# Fitting a nanobody to a glutaredoxin domain

A glutamate projects from a helix near the end of the target, a glutaredoxin domain-containing protein from Micrococcales. Beside this negative charge lie a short strand and an acidic loop, and together they form the site for a nanobody, a single antibody domain whose three variable loops are called CDR1, CDR2 and CDR3. Every structure and every effect on binding described here comes from computation rather than experiment.

The target sequence is: MTTDDAQRQPQATWASAQSMLADDHAVVLWKPDCEFSAQLMDELRGHPAITWVNVREDEDANARVRELNDGNELTPTVLVGEQVFRNPSADELRATLPG

The starting nanobody is: EVQLVESGGGLVQAGGSLGLSCSASGLTVSDYSIGWYRQAPGKQREFVARIMTNGRTAYADTVKGRFTISRDNAKNTVYLQMNSLKPEDTAVYYCSSNRIGSGQYWGQGTLVTVSS

A model of the two together, with the target as the first chain:
Amino acid sequence: MTTDDAQRQPQATWASAQSMLADDHAVVLWKPDCEFSAQLMDELRGHPAITWVNVREDEDANARVRELNDGNELTPTVLVGEQVFRNPSADELRATLPG
Amino acid sequence: EVQLVESGGGLVQAGGSLGLSCSASGLTVSDYSIGWYRQAPGKQREFVARIMTNGRTAYADTVKGRFTISRDNAKNTVYLQMNSLKPEDTAVYYCSSNRIGSGQYWGQGTLVTVSS
């Protein structure tokens, strides 16, 4: 277990995550009580091309995830450039990201 | 109206090859990320391969080296060439389009059965 804080995955705001949207970077809209979100975070913890936004702690992120999903707080929802992945597997996300 | 139509499924022996097609209408395939997914009975749908708008491709580890995705813009069609097929590749194969601001579209699927 590393002692640096990079492994704790500090939560980005939606405002800052918007600047990270790119074809080589994933923004994950997630919530702690979601089993699929938790599994995705466990499998991808510390990935340098992933930004995590907790939709229960950021009202703009919550609005965004609902906007992308017909009003539903559906997590995990992942943005890579102009692509939207709804409940993707870690394997699909790794394959989509470069490196 | 957007439609994606898969074709090319069938019965094939293990070690054989099969080519699938995803023909699109109502959208231009080069403007979308197009992915192939598959679902075996009793299992969750899983990612197989994707071709992105810039032509970059991605593959699930279980098919890497055996499957090849490609796009023919003139025919508005995405292909999945499947080689060295195994019984565990047996599934219904679906294509799907992906882009922010558009609805996600799925085909009706094409069945691939790989016999030992």

Residues are numbered sequentially along each chain, without an antibody numbering scheme. The glutamate is the target's Glu92, and in the starting model it meets the binder's Tyr37, Phe47 and Arg50. CDR2 lies over the end of the same helix, while CDR3 runs along the neighboring loop and strand. Each step makes substitutions in the binder and is compared with the working design, the best one so far.

## The strand and the end of the helix

The first step changes Asn98 to Thr in CDR3. The asparagine rests against the target's Gln83 and Val84 and hydrogen bonds to the Val84 backbone. Once the binder is modified in this way, its predicted affinity falls, and the substitution is dropped. The variant has no reliable modelled placement on the target. Threonine is shorter and branches near the main chain, so it probably cannot reach the strand as the amide does.

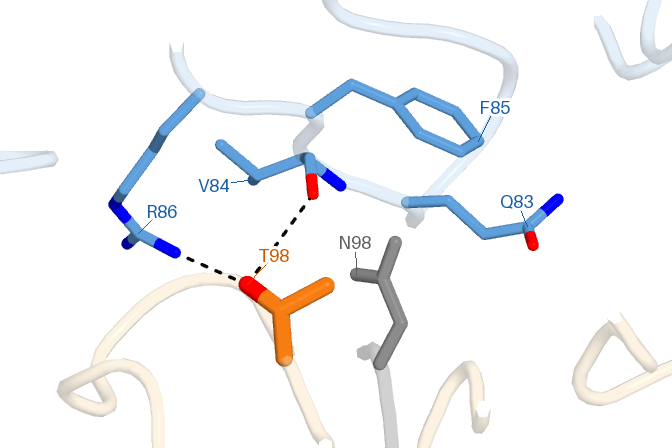
Asn98 to Thr beside the target's Gln83, Val84, Phe85 and Arg86, with the old side chain gray, the new one orange and target residues blue. Only one of the repeated predictions is pictured each time, with dashes for its possible hydrogen bonds; only those that persist from model to model count as bonds in the text.

The next step pairs Ala58 to Gly in CDR2 with Ser102 to Tyr in CDR3. The alanine sits against the target's Ala95, while the serine makes no lasting contact. The predicted result is an improvement, and both substitutions enter the working design. Gly58 only grazes Ala95, and Tyr102 finds no regular partner. Removing a methyl group may let CDR2 settle closer to the helix, but the contacts do not explain the gain, and neither substitution can be credited alone.

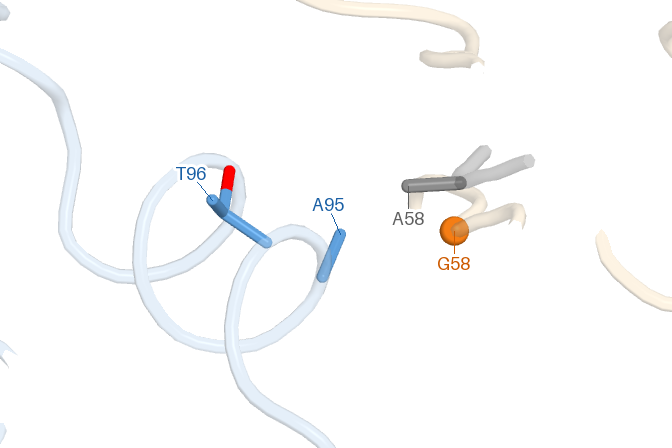
Ala58 to Gly near the target's Ala95 and Thr96.

Arg56 to Asn and Gly58 to Ser are tried together. In the working design, Arg56 hydrogen bonds to the backbone of the target's Asp23 and Thr96 and lies against Pro98, while Gly58 skims Ala95. The pair shifts predicted binding very unfavorably and is discarded. No dependable complex emerges. Asparagine lacks the reach of arginine, and serine adds bulk close to the helix, so either could be responsible.

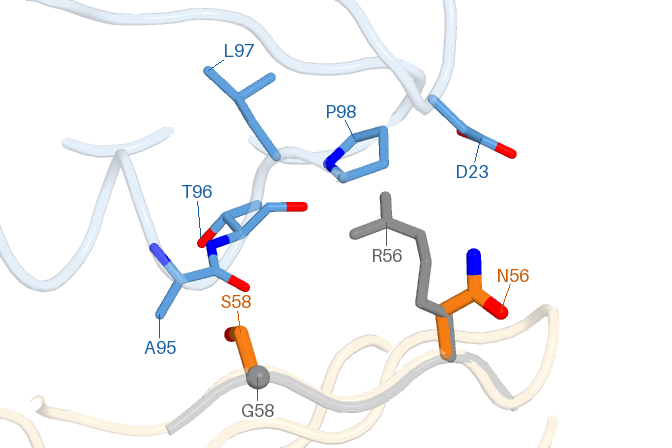
Arg56 to Asn and Gly58 to Ser, overlaid on the earlier design's pose, with the target's Asp23, Ala95, Thr96, Leu97 and Pro98.

## The middle of CDR3

Gly103 to Pro alters a residue that has no steady contact with the target. With proline here, the computed association seems to improve, and the substitution is kept. Pro103 makes no steady contact either, so the effect is presumably indirect. Glycine permits many backbone conformations and proline very few, and the exchange may hold CDR3 in a shape suited to the site.

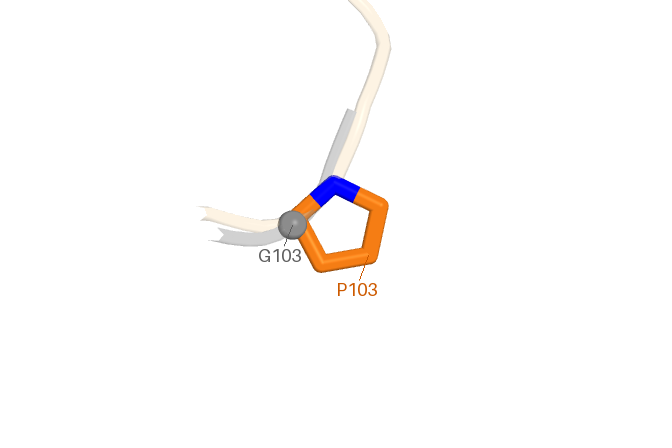
Gly103 to Pro, with no target residue close enough to be drawn.

Gly101 to Asp replaces another CDR3 residue without a regular partner. Through this substitution, the binder's predicted affinity rises, and Asp101 joins the working design. The new carboxylate forms a salt bridge with the target's Arg64, on a second helix. The likely benefit is that a previously unused positive charge at the edge of the site now has an opposite charge to pair with.

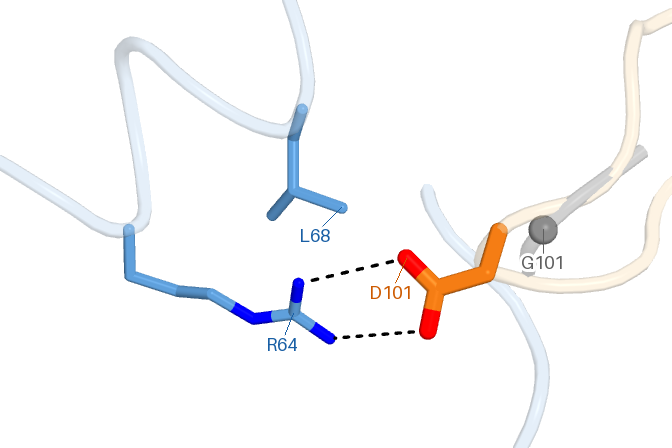
Gly101 to Asp beside the target's Arg64 and Leu68.

## Side chains facing the two helices

Gly58 to Lys puts a long, positive side chain where the binder just brushes the target's Ala95. The prediction is a large setback, so glycine stays. The variant cannot be placed on the target with confidence. Lysine is flexible, but its first carbons must still fit near the helix, and there may be too little room for them.

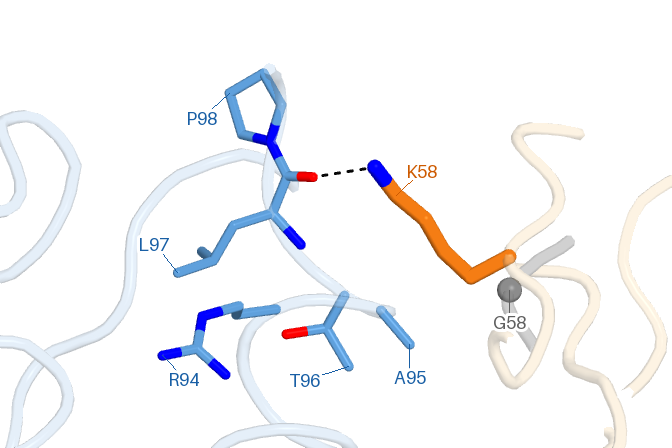
Gly58 to Lys near the target's Arg94, Ala95, Thr96, Leu97 and Pro98.

Ile100 to Val shortens a CDR3 side chain by one carbon. The isoleucine nestles against the target's Leu68, Leu79 and Glu82, and its backbone hydrogen bonds to that of Glu82. Placed in the working design, valine leaves predicted binding about where it was and is not adopted. It preserves the backbone bond and the packing against Glu82, while trading the leucines for the target's Val84. One hydrophobic contact apparently compensates for another.

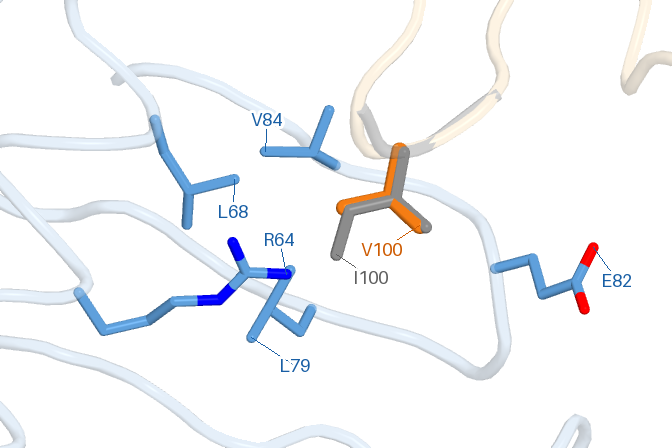
Ile100 to Val among the target's Arg64, Leu68, Leu79, Glu82 and Val84.

Met52 to Phe comes with Gly58 to Ala. The methionine lies on the target's Thr96, and the glycine lightly touches Ala95. With these substitutions, the modelled association seems to deteriorate, and neither is retained. Phe52 contacts both Gln83 and Thr96 of the target, and Ala58 presses on Ala95. The binder's Ile100 also gains the target's Val84, and its Asp61 moves away from the like-charged Asp91 of the target. These changes look helpful and do not explain the loss. A rigid ring may fit less comfortably than methionine, although this step does not isolate it.

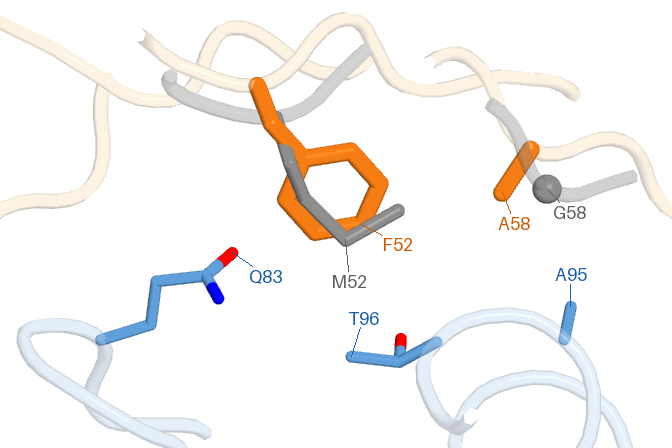
Met52 to Phe and Gly58 to Ala beside the target's Gln83, Ala95 and Thr96.

Gly58 to Val brings a branched, nonpolar group to the position skimming the target's Ala95. The modified binder's predicted affinity falls sharply, and the working design is unchanged. Val58 packs against Ala95 and Thr96, but the binder's Met52 loses its own hold on Thr96. As before, Ile100 picks up the target's Val84 and Asp61 leaves the target's Asp91. Valine seems to act as a wedge, making local contacts while displacing the surrounding interface.

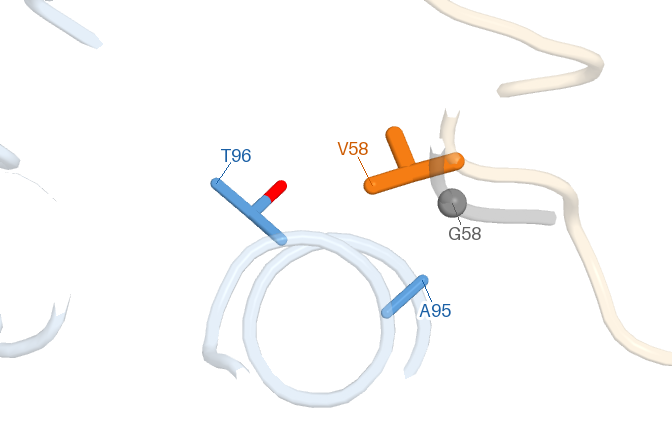
Gly58 to Val against the target's Ala95 and Thr96.

Thr57 to Lys in CDR2 is combined with Asp101 to Leu in CDR3. The threonine has only a glancing contact with the target's Ala95, and the aspartate pairs with Arg64. The computed outcome is a large setback, and both are rejected. Lys57 has no steady partner, Leu101 merely grazes the target's Leu68, and the binder's Ile100 loses contact with the target's Leu79. Removal of the salt bridge is the likelier cause, given the earlier gain from Asp101, but the lysine may contribute.

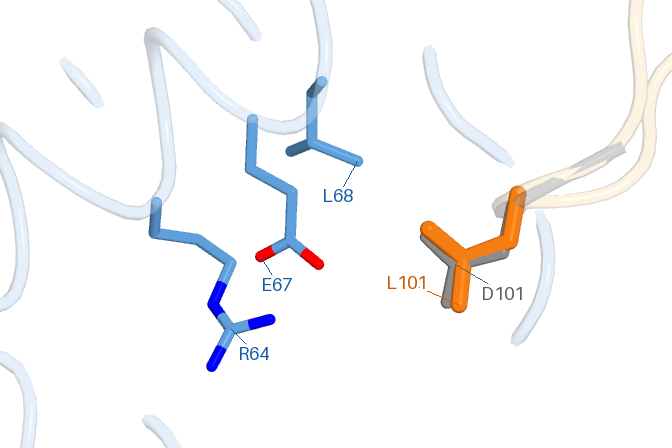
Asp101 to Leu near the target's Arg64, Glu67 and Leu68.

## CDR2 and its neighbors

Gly58 to Asp introduces a short acidic side chain at the light contact with the target's Ala95. In the working design, it shifts predicted binding strongly for the worse and is set aside. Asp58 packs on Ala95, and the binder's Ile100 and Gln104 gain contacts with the target's Val84 and Arg86, respectively. However, the binder loses the packing of Tyr37 on Glu92, Met52 on Thr96 and Arg56 on Pro98. The added bulk, perhaps helped by a negative charge near an acidic helix, appears to tip the binder out of position.

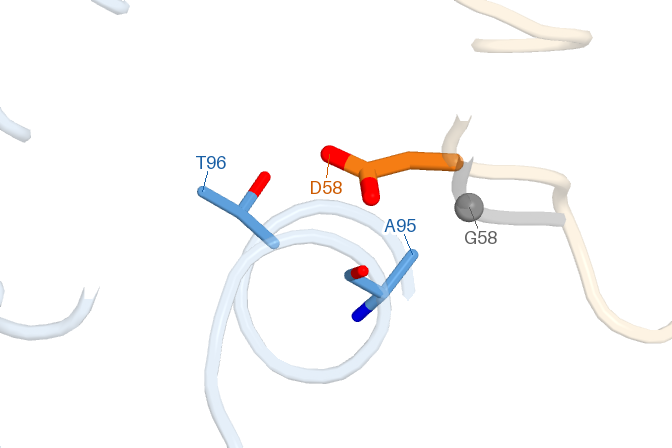
Gly58 to Asp beside the target's Ala95 and Thr96.

Met52 to Val shortens the side chain resting on the target's Thr96. With valine, the predicted association seems to weaken, so methionine remains. Val52 no longer reaches Thr96 and only brushes the target's Gln83. Taken with the phenylalanine variant, this suggests that the position suits a side chain that is both long and pliable.

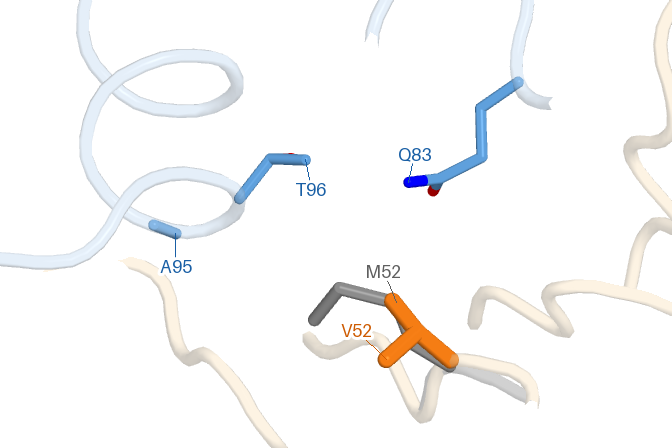
Met52 to Val near the target's Gln83, Ala95 and Thr96.

Arg50 to Leu replaces the CDR2 residue that lies against the target's Phe85 and forms a salt bridge with Glu92. This substitution lowers predicted affinity greatly and is not carried forward. Leu50 packs on the target's Ala95 instead, and the binder's Ser33 loses its hydrogen bond to the target's Gln83. New packing of the binder's Phe47 on Asp91 and Asn98 on Val84 does not compensate. Arginine probably suits this spot because it offers both a flat surface for the aromatic ring and a positive charge for the glutamate.

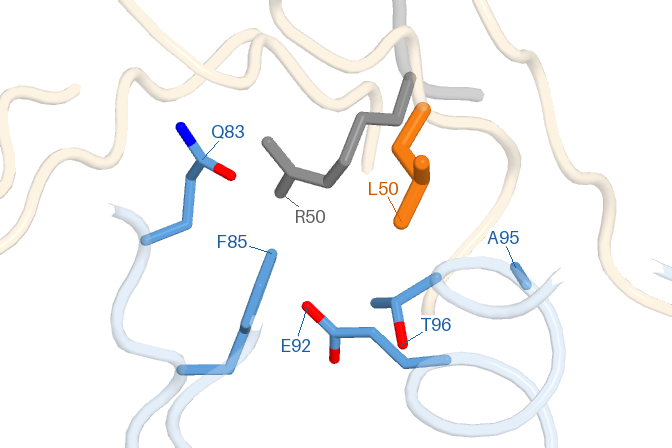
Arg50 to Leu among the target's Gln83, Phe85, Glu92, Ala95 and Thr96.

Ser33 to Thr adds a methyl group to the CDR1 residue that touches and hydrogen bonds to the target's Gln83. The prediction amounts to a large setback, and serine is kept. Thr33 makes the same contacts. Elsewhere, the binder's Arg50 gains a hydrogen bond to the target's Thr96, while Tyr37 stops packing on the target's Glu92. The methyl may nudge its neighbors, but these modest changes do not account for the size of the loss.

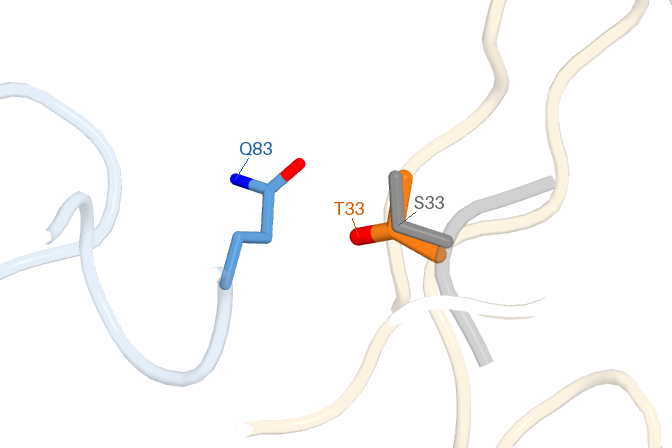
Ser33 to Thr beside the target's Gln83.

Arg50 to Asp is paired with Tyr59 to Phe. The arginine engages the target's Phe85 and Glu92, whereas the tyrosine, also in CDR2, scarcely meets Ala95. Together they move predicted binding far in the unfavorable direction, and both are dropped. The model yields no trustworthy arrangement of the two proteins. Aspartate would remove the salt bridge and face Glu92 with a like charge. That explanation agrees with the leucine result, although the loss of the tyrosine hydroxyl is not tested separately.

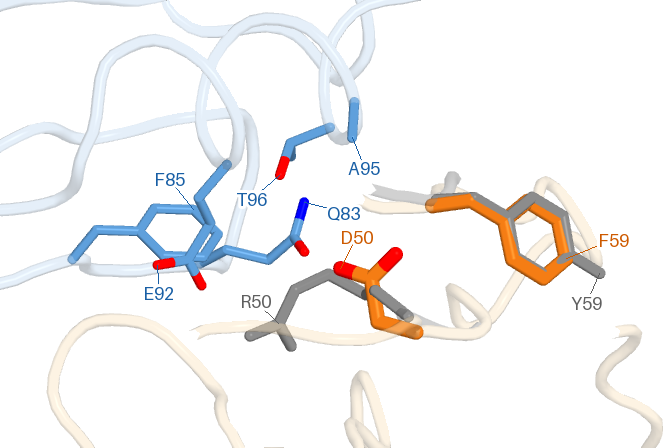
Arg50 to Asp and Tyr59 to Phe, overlaid on the earlier design's pose, with the target's Gln83, Phe85, Glu92, Ala95 and Thr96.

## The leucine patch and the helix surface

Ile100 to Trp enlarges the residue that sits against the target's Leu68 and Leu79 and shares a backbone hydrogen bond with Glu82. With tryptophan, the computed association seems to deteriorate badly, and isoleucine stays. No convincing bound structure is found. Since valine is tolerated, the likely problem is size: the patch accepts a compact aliphatic group but may have no space for a double ring.

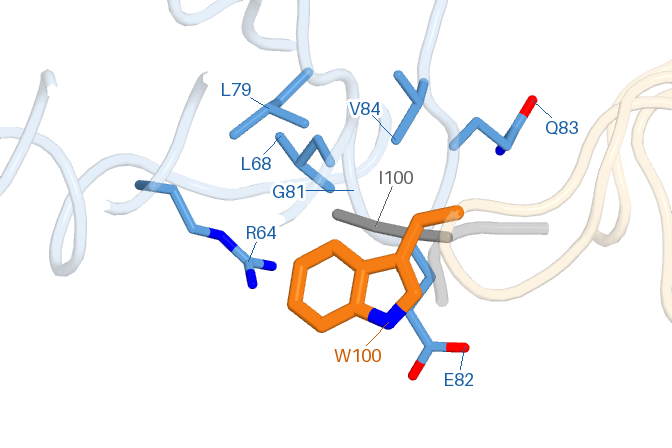
Ile100 to Trp among the target's Arg64, Leu68, Leu79, Gly81, Glu82, Gln83 and Val84.

Thr57 to Arg accompanies Gly58 to Ala, replacing two residues that lightly touch the target's Ala95. The binder's predicted affinity holds steady through this change, and the working design stands. Arg57 has no lasting contact, and Ala58 packs on Ala95. Unless opposing effects cancel, position 57 tolerates a long basic residue and position 58 tolerates a methyl group. This makes Leu101 and Phe52 the stronger suspects in their earlier pairs, and it cautions against crediting Gly58 for the gain it shared with Tyr102.

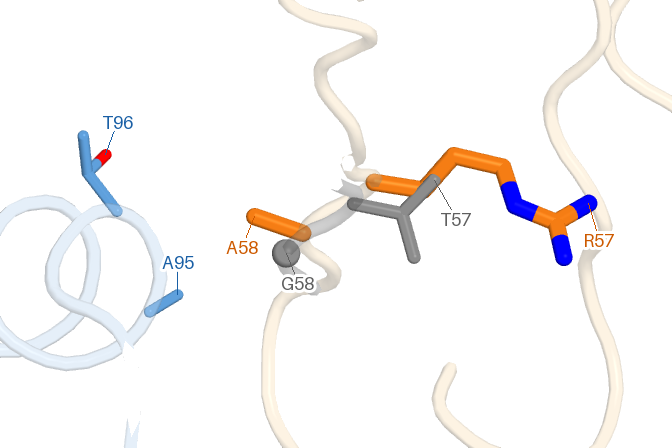
Gly58 to Ala and Thr57 to Arg near the target's Ala95 and Thr96.

Gly58 to Tyr places an aromatic ring at the slight contact with the target's Ala95. The predicted effect is a large setback, and the substitution is discarded. The variant has no reliable docked position. As with valine, aspartate and lysine, the side chain is probably too large for the gap between CDR2 and the helix.

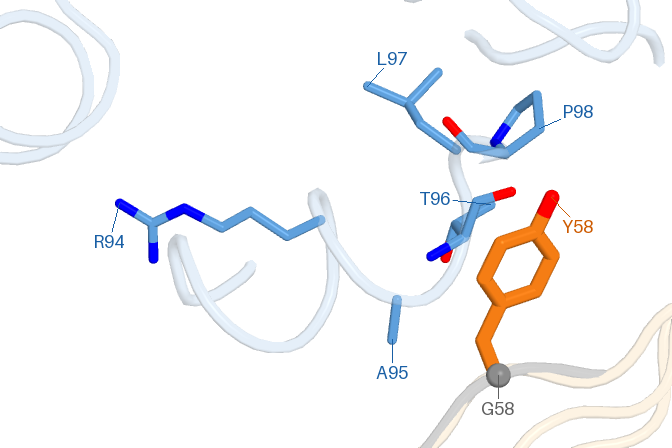
Gly58 to Tyr, overlaid on the earlier design's pose, with the target's Arg94, Ala95, Thr96, Leu97 and Pro98.

## What the target asks of a binder

The best design carries Ala58 to Gly, Gly101 to Asp, Ser102 to Tyr and Gly103 to Pro. It is predicted to bind far better than the starting nanobody, and its interface is modelled with confidence.

Its sequence is: EVQLVESGGGLVQAGGSLGLSCSASGLTVSDYSIGWYRQAPGKQREFVARIMTNGRTGYADTVKGRFTISRDNAKNTVYLQMNSLKPEDTAVYYCSSNRIDYPQYWGQGTLVTVSS

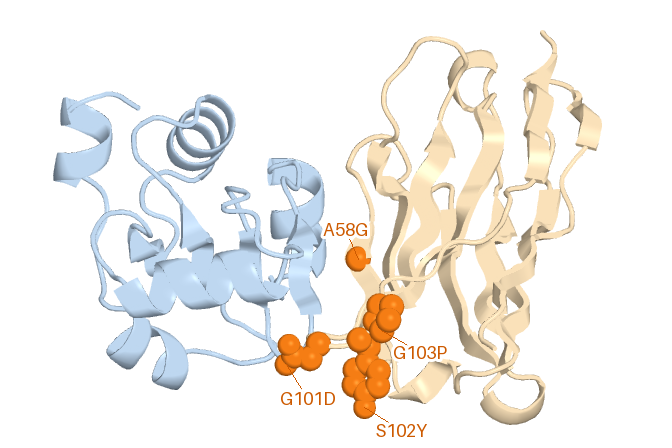
The whole final complex, with the target pale blue, the binder pale orange and the side chains that differ from the start shown as orange spheres.

The predictions favor a binder that answers the target's charges, with Arg50 facing Glu92 and Phe85, and Asp101 facing Arg64. The binder's Tyr37 and Phe47 also surround Glu92, although neither is varied here. Along the target's strand, the preferred residues are a small Ser33 at Gln83 and the amide of Asn98 at the Val84 backbone. Binder position 100 suits isoleucine or valine, with its backbone bonded to the target's Glu82.

At the end of the target's helix, the models favor the flexible Met52 on Thr96 and retain the long Arg56, which reaches Asp23, Thr96 and Pro98. Binder position 58 should stay as small as glycine or alanine. Pro103 appears to help without steady contact, while the contribution of Tyr102 remains unresolved.

The changes to avoid, by these predictions, are bulk at binder positions 58 and 100, branching at 33, 52 and 98, and the loss of either salt bridge. A new contact is of little use when making it displaces the contacts around it.